Biochemist: How does a binder grip a surface crowded with carboxylates, with lysines and a few hydrophobic side chains among them? Covering a charge costs it water, so something has to compensate. That is the problem this site on a MoaD/ThiS family protein from Heimdallarchaeum poses for a nanobody.

The target: MRVIFRLFGQLRSTLGNKAEVEIELEDKEITVLEAIEFLTKTYPELDGLLFTNKKLHSFYNIMINSKTIHHEELSTYLVTEDKTEISILPFVAGG

The starting nanobody: QVQLQESGGGLVQPGGSLRLSCAASGTDVEIGIFGWYRQAPGKERELVASIDLSDVTNYAESVEGRFTISRDNVKNTLYLQMNSLKPEDTAMYYCRDRFTGSWGQGTQVTVSS

Predicted complex (target, then binder):
Amino acid sequence: MRVIFRLFGQLRSTLGNKAEVEIELEDKEITVLEAIEFLTKTYPELDGLLFTNKKLHSFYNIMINSKTIHHEELSTYLVTEDKTEISILPFVAGG
Amino acid sequence: QVQLQESGGGLVQPGGSLRLSCAASGTDVEIGIFGWYRQAPGKERELVASIDLSDVTNYAESVEGRFTISRDNVKNTLYLQMNSLKPEDTAMYYCRDRFTGSWGQGTQVTVSS
Repeated sequence: MRVIFRLFGQLRSTLGNKAEVEIELEDKEITVLEAIEFLTKTYPELDGLLFTNKKLHSFYNIMINSKTIHHEELSTYLVTEDKTEISILPFVAGG
Repeated sequence: QVQLQESGGGLVQPGGSLRLSCAASGTDVEIGIFGWYRQAPGKERELVASIDLSDVTNYAESVEGRFTISRDNVKNTLYLQMNSLKPEDTAMYYCRDRFTGSWGQGTQVTVSS
């Protein structure tokens, strides 16, 4: 299964302005949280941006198919379709 | 070169308990994404328990409340505690580093009277 991450803001600039990165997994299904953790193992420079004390930083919004996945759902929401796009958007509330 | 070695399988009676161990080398159990899988004869291999780098655990519905995945970071070892075992739990059990895709060789669990 392949997962495509769409990155914005500091996440994008940290990876040399890559807007999308793809990870390939042998599993047929994975949680959204596990997919994000695969991203940080693939690109360790994102770990300190995305995670604090083993928790996803609360100001990132996670979206699939224009739907926000709430942080309390990340550990149970399953990604089962090949080439699922996961957008990681920094929260910006007027600066 | 990730190497995973399972142990602790065996024959038990229904209602019994076993603890499986997975000794890891070439990968760090503390910051990894790991799972226990099982394959019964004539069935597909299925994920039964997982633990991620944030210590979040997930279980298949058929084992929830009976099985517990854990890790010992000092020994670099993954565990599966299996309680209240049933005949349908009979299978070859595998540990897996889900990030690298590496599998252990498996350990047999047989639940029979």

Structural biologist: All the structures and binding changes here are computed, and none is measured at the bench. Numbering runs sequentially along each chain, without an antibody scheme. At the start, binder I33, L53 and F99 lie against the target helix carrying E37, F38 and K41. In CDR3, R96 and R98 pair with the target's acidic E26, D27 and E34, while CDR2 reaches target K54.

Biochemist: Does I33V help, hurt or make no difference?

Structural biologist: It is predicted to hurt. I33, in CDR1, rests against target E37, F38 and K41, and with valine the nanobody cannot be placed reliably. Valine is one carbon smaller, so I infer that it fills this space less well.

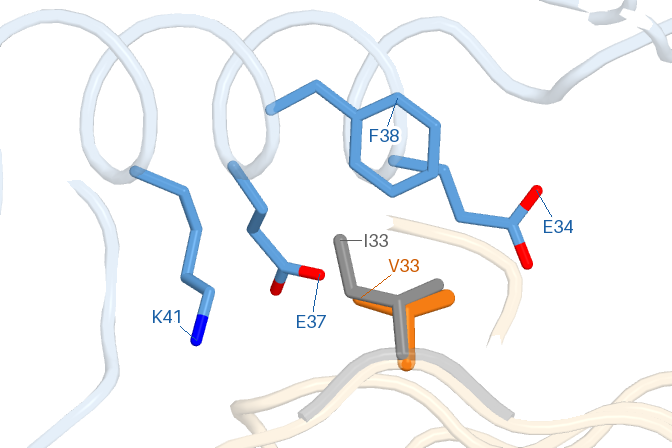
Binder I33V beside target E34, E37, F38 and K41, with the old side chain gray, the new one orange and target residues blue. Only one of the repeated predictions is pictured each time, with dashes for its possible hydrogen bonds; the text follows the consensus of the predictions, so the two can differ.

Biochemist: Is the variant with R96H and G101D better, worse or tied?

Structural biologist: Worse, by prediction. In CDR3, R96 forms salt bridges with target E26 and D27, and G101 just grazes E26. The variant has no dependable pose. Histidine is mostly uncharged and aspartate brings negative charge toward an acidic loop, so either could be responsible.

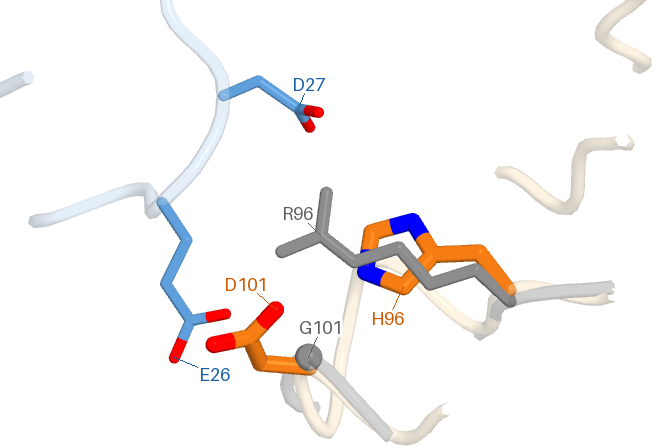
Binder R96H and G101D, laid onto the earlier pose, near target E26 and D27.

Biochemist: Would you expect S50Y with D52N to help the binder engage?

Structural biologist: No, the pair is expected to hinder engagement. In CDR2, S50 lightly touches target E34, while D52 lies against the like-charged target E37. Asparagine should ease that repulsion, yet the placement becomes uncertain. Tyrosine may be too bulky, though this trial cannot separate the mutations.

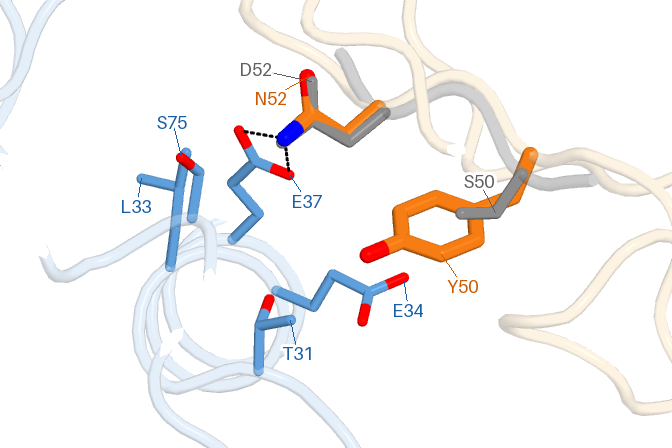
Binder S50Y and D52N near target T31, L33, E34, E37 and S75.

Biochemist: How would you characterise L53N together with R96H?

Structural biologist: Unfavourable: modelled binding suffers. L53, in CDR2, leans on target E37 and K41, and R96 pairs with the acidic loop. No clear pose emerges, and both the hydrophobic contact and the charge pairing are plausible casualties.

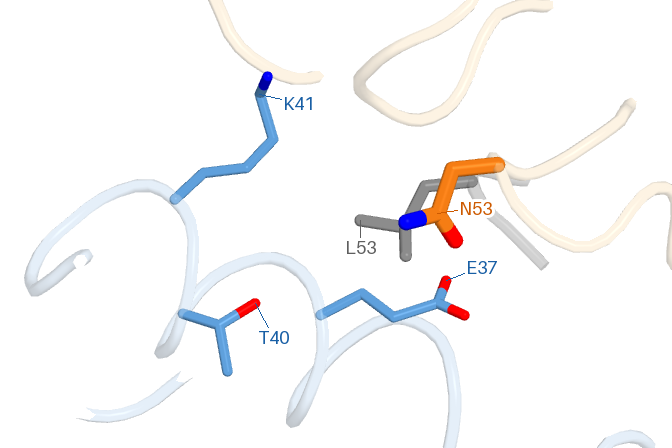
Binder L53N, laid onto the earlier pose, near target E37, T40 and K41.

Biochemist: Does R96N alone reduce affinity?

Structural biologist: Yes, predicted affinity decreases. Short, neutral asparagine cannot reproduce arginine's salt bridges to target E26 and D27, and the binding mode becomes uncertain. That suggests this position needs a positive charge with some reach. The starting nanobody remains the best design so far.

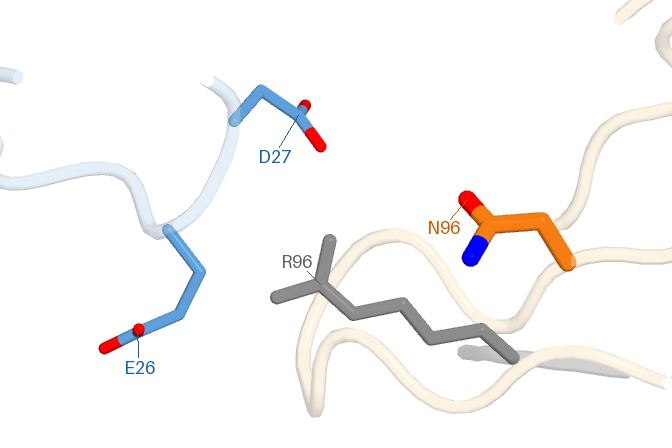
Binder R96N beside target E26 and D27.

Biochemist: True or false: I31K strengthens binding.

Structural biologist: True, computed binding improves. This CDR1 position hydrogen-bonds to target K41 through its backbone both before and after. Elsewhere, the backbones of binder L53 and S54 gain hydrogen bonds to target E37. No contact by the lysine side chain explains the gain, so the effect may be indirect. I31K is carried forward.

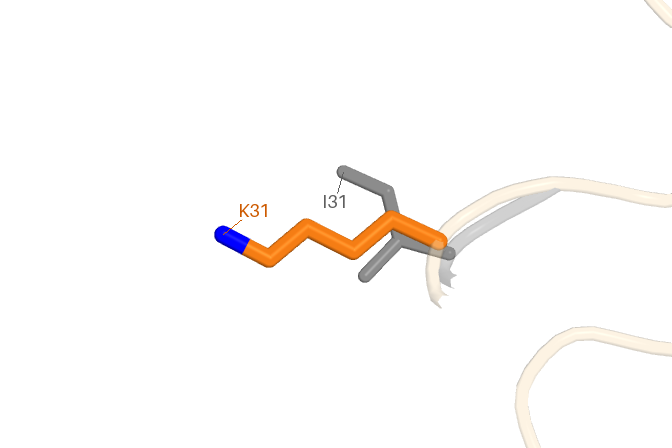
Binder I31K, with no target residue close enough to be drawn.

Biochemist: How do you rate D52T with R96K?

Structural biologist: The pair helps in the prediction, and both mutations are kept. Binder D52 holds a carboxylate near target E37, whereas T52 is neutral and sits against target E34. K96 preserves arginine's salt bridges to target E26 and D27. Relief of repulsion is an attractive explanation, but neither mutation is tested alone.

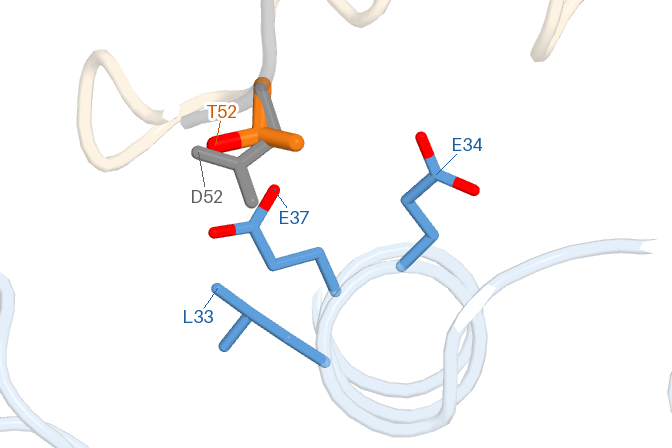
Binder D52T beside target L33, E34 and E37.

Biochemist: Tag the binder's F34M variant: better, worse or tie.

Structural biologist: Better, as modelled. Neither phenylalanine nor methionine at this CDR1 position makes a consistent contact with the target, so the contacts don't explain the result. M34 joins K31, T52 and K96 in the best design so far.

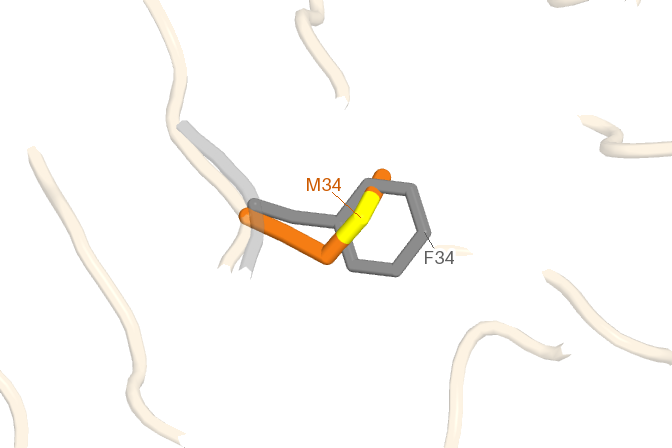
Binder F34M, with no target residue near enough to be shown.

Biochemist: Should I33V with D55Q help engagement?

Structural biologist: No, it is predicted to hinder it severely. Binder I33 contacts target E37 and F38, and D55, in CDR2, forms a salt bridge with target K54. The variant has no convincing placement. Valine is already unfavourable by itself in the starting nanobody, and glutamine removes a charge, but their shares of this loss are unknown.

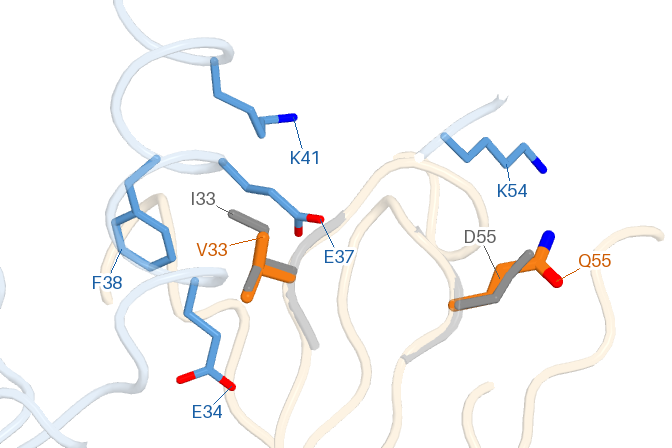
Binder I33V and D55Q with target E34, E37, F38, K41 and K54.

Biochemist: What is the effect of S50N with T52K?

Structural biologist: Very unfavourable: predicted binding falls sharply. In the best design so far, S50 hydrogen-bonds to target E34, while T52 touches E34 and hydrogen-bonds to target E37. Lysine looks like a natural partner for those glutamates, yet no reliable pose results. I suspect that fit limits what these positions accept, whatever the charge.

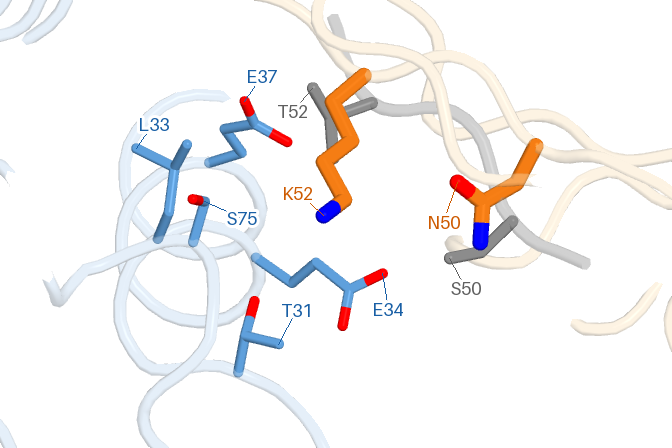
Binder S50N and T52K near target T31, L33, E34, E37 and S75.

Biochemist: Does T52Y lower affinity?

Structural biologist: Yes, computed affinity drops a long way. Tyrosine touches more of the target, lying against L33, E34, E37 and S75 and hydrogen-bonding to T31. But threonine's hydrogen bond to target E37 goes. So do the bonds from binder S50 to target E34 and from binder S54 to the target K54 backbone, along with the K96 salt bridge to target D27. The ring probably makes room for itself by displacing other parts of the interface.

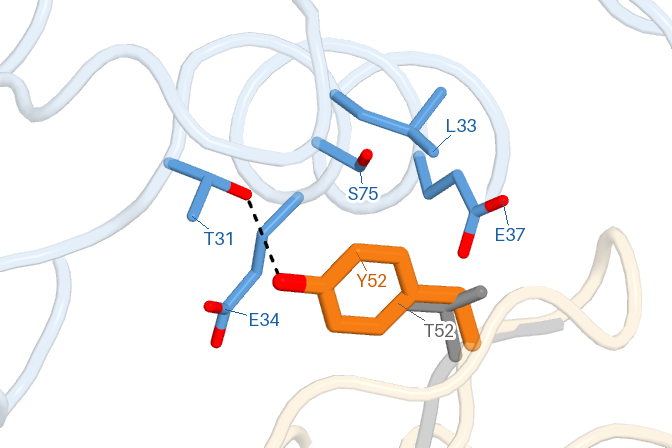
Binder T52Y among target T31, L33, E34, E37 and S75.

Biochemist: True or false: R98Y with F99N strengthens binding.

Structural biologist: False; modelled binding gets much weaker. In CDR3, R98 bridges to target D27 and E34, and F99 nestles against target F38, K41 and T42. The variant cannot be positioned with confidence. It gives up a positive charge at one position and an aromatic ring at the next, and either loss could matter.

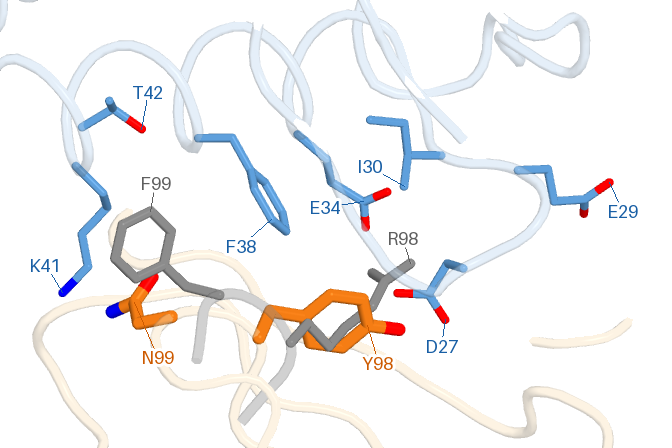
Binder R98Y and F99N, laid onto the earlier pose, near target D27, E34, F38, K41 and T42.

Biochemist: Is K31D helpful, harmful or neutral?

Structural biologist: About neutral in the prediction, so K31 stays. Aspartate keeps the backbone hydrogen bond to target K41, although binder T52 loses its bond to target E37. Tolerance of a charge reversal fits a position that, in this design, interacts through its main chain.

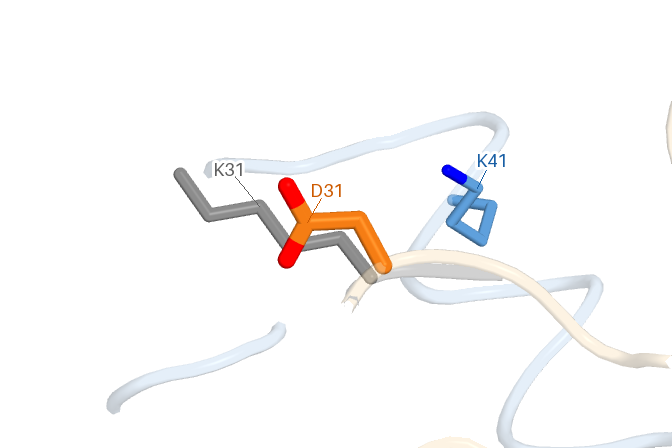
Binder K31D beside target K41.

Biochemist: Does S54R with R98W come out better, worse or level?

Structural biologist: Far worse, by prediction. Binder S54, in CDR2, hydrogen-bonds to target E37 through both backbone and side chain, and also to the backbone of target K54. Arginine may not fit there, and tryptophan cannot replace the R98 salt bridges to target D27 and E34. With two mutations and no trustworthy pose, I can't apportion the loss.

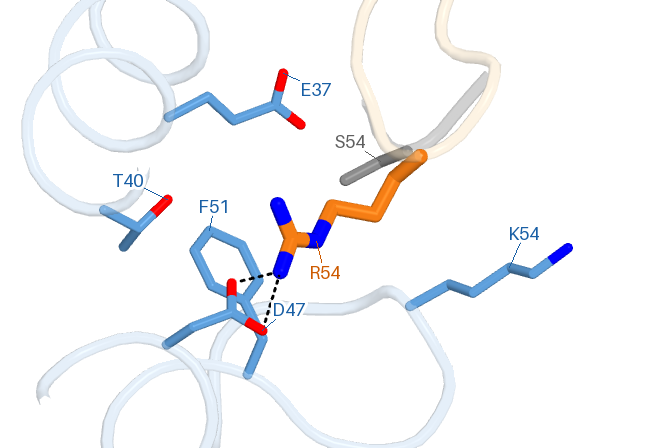
Binder S54R near target E37, T40, D47, F51 and K54.

Biochemist: Would you expect T52S with F99Y to help?

Structural biologist: Yes, the pair is expected to help, and both are carried forward. S52 gives up threonine's packing against target E34 but retains the hydrogen bond to target E37. Y99 keeps a ring against target F38 and K41 and adds hydrogen bonds to the side chain and backbone of target T42. Binder R98 also gains a bond to the target E29 backbone. The credit belongs to the pair.

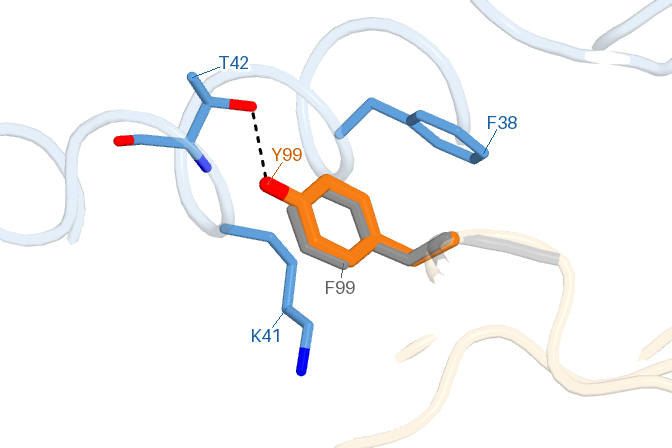
Binder F99Y beside target F38, K41 and T42.

Biochemist: Characterise L53R combined with the reversal Y99F.

Structural biologist: Unfavourable: computed binding suffers. R53 keeps leucine's backbone bond and packing with target E37, loses the contact with target K41, and adds a hydrogen bond to target T40 and a salt bridge to target D47. F99 still packs but cannot hydrogen-bond to target T42. This trial alone doesn't show which exchange is costly.

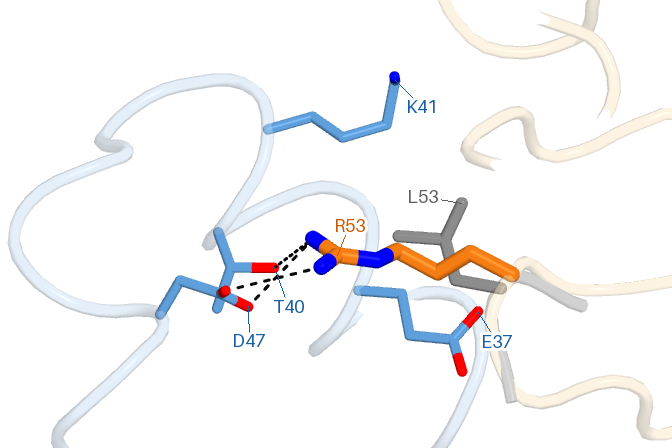
Binder L53R near target E37, T40, K41 and D47.

Biochemist: Does L53R by itself reduce affinity?

Structural biologist: Yes, predicted affinity decreases greatly. Arginine again reaches target T40 and D47 while losing leucine's packing against target K41. Perhaps another positive charge is costly with target K41 and binder K31 in the region. The drop is larger with Y99 than with F99, which the contacts don't explain, so tyrosine may not be superior in every setting.

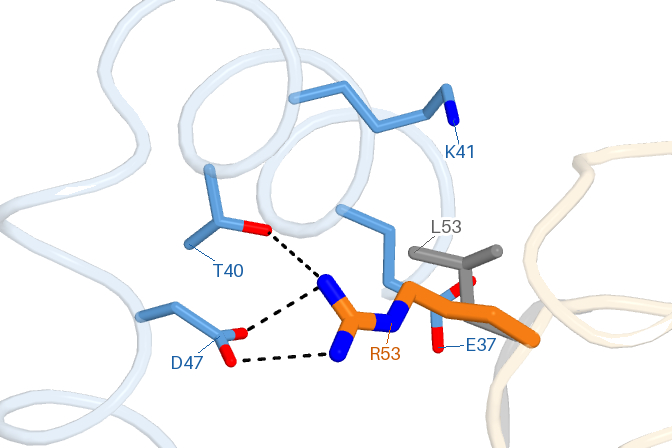
Binder L53R with target E37, T40, K41 and D47.

Biochemist: True or false: K31D with L53R strengthens binding.

Structural biologist: True, modelled binding improves, and both are kept. D31 retains the backbone bond to target K41 and now forms a salt bridge with it too. R53 keeps its links to target E37, T40 and D47 and also lies against K41, despite their like charges. The gain comes even though binder S50 loses its bond to target E34 and binder R71 sits near the like-charged target K54.

Alone, K31D is neutral in a slightly earlier design and L53R is very harmful, so the two appear to depend on each other. My inference is that aspartate offsets enough positive charge around target K41 to let arginine settle beside it.

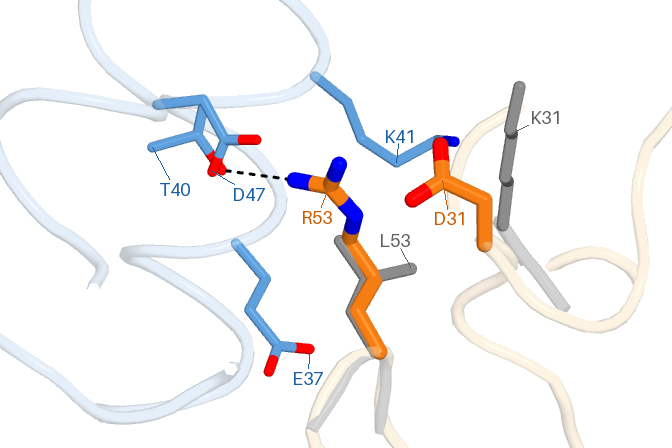
Binder K31D and L53R near target E37, T40, K41 and D47.

Biochemist: Which design is best overall?

Structural biologist: That one, which is predicted to bind far better than the start and has a confidently modelled interface. Relative to the starting nanobody, it carries I31D, F34M, D52S, L53R, R96K and F99Y.

Its sequence: QVQLQESGGGLVQPGGSLRLSCAASGTDVEDGIMGWYRQAPGKERELVASISRSDVTNYAESVEGRFTISRDNVKNTLYLQMNSLKPEDTAMYYCKDRYTGSWGQGTQVTVSS

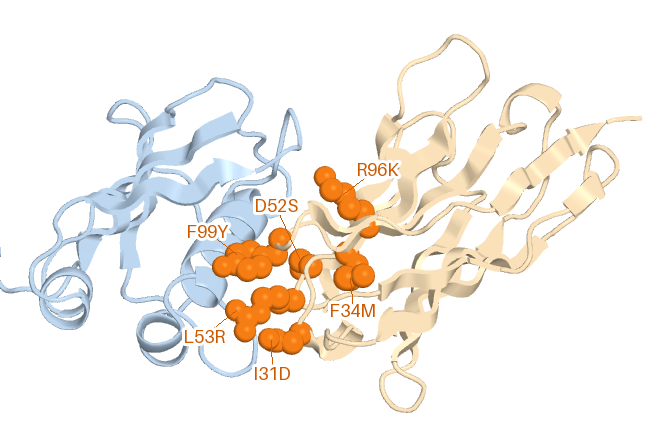
The whole final complex, with the target pale blue, the binder pale orange and side chains that differ from the start as orange spheres.

Biochemist: So what does this target want from a binder?

Structural biologist: The predictions favour long, positive side chains at binder positions 96 and 98, facing target E26, D27 and E34. Lysine and arginine both make the bridges at 96. Against target F38 and K41, they favour isoleucine at 33 and an aromatic ring at 99, where tyrosine can also bond to target T42.

In CDR2, they favour small hydroxyl side chains at 52 and 54 to hydrogen-bond with target E37, with serine retained at 50 and aspartate at 55 facing target K54. Arginine at 53 can reach target D47, but pays off only alongside aspartate at 31. Methionine at 34 is favoured for no evident contact reason.

They disfavour shortening I33, stripping positive charge from CDR3 and putting bulk at 52. The cases for 50, 54, 55, 98 and the ring at 99 are less certain because they rest on paired mutations. Throughout, new contacts alone are no guarantee of better predicted binding: a side chain also seems to need the right size and compatible charges around it.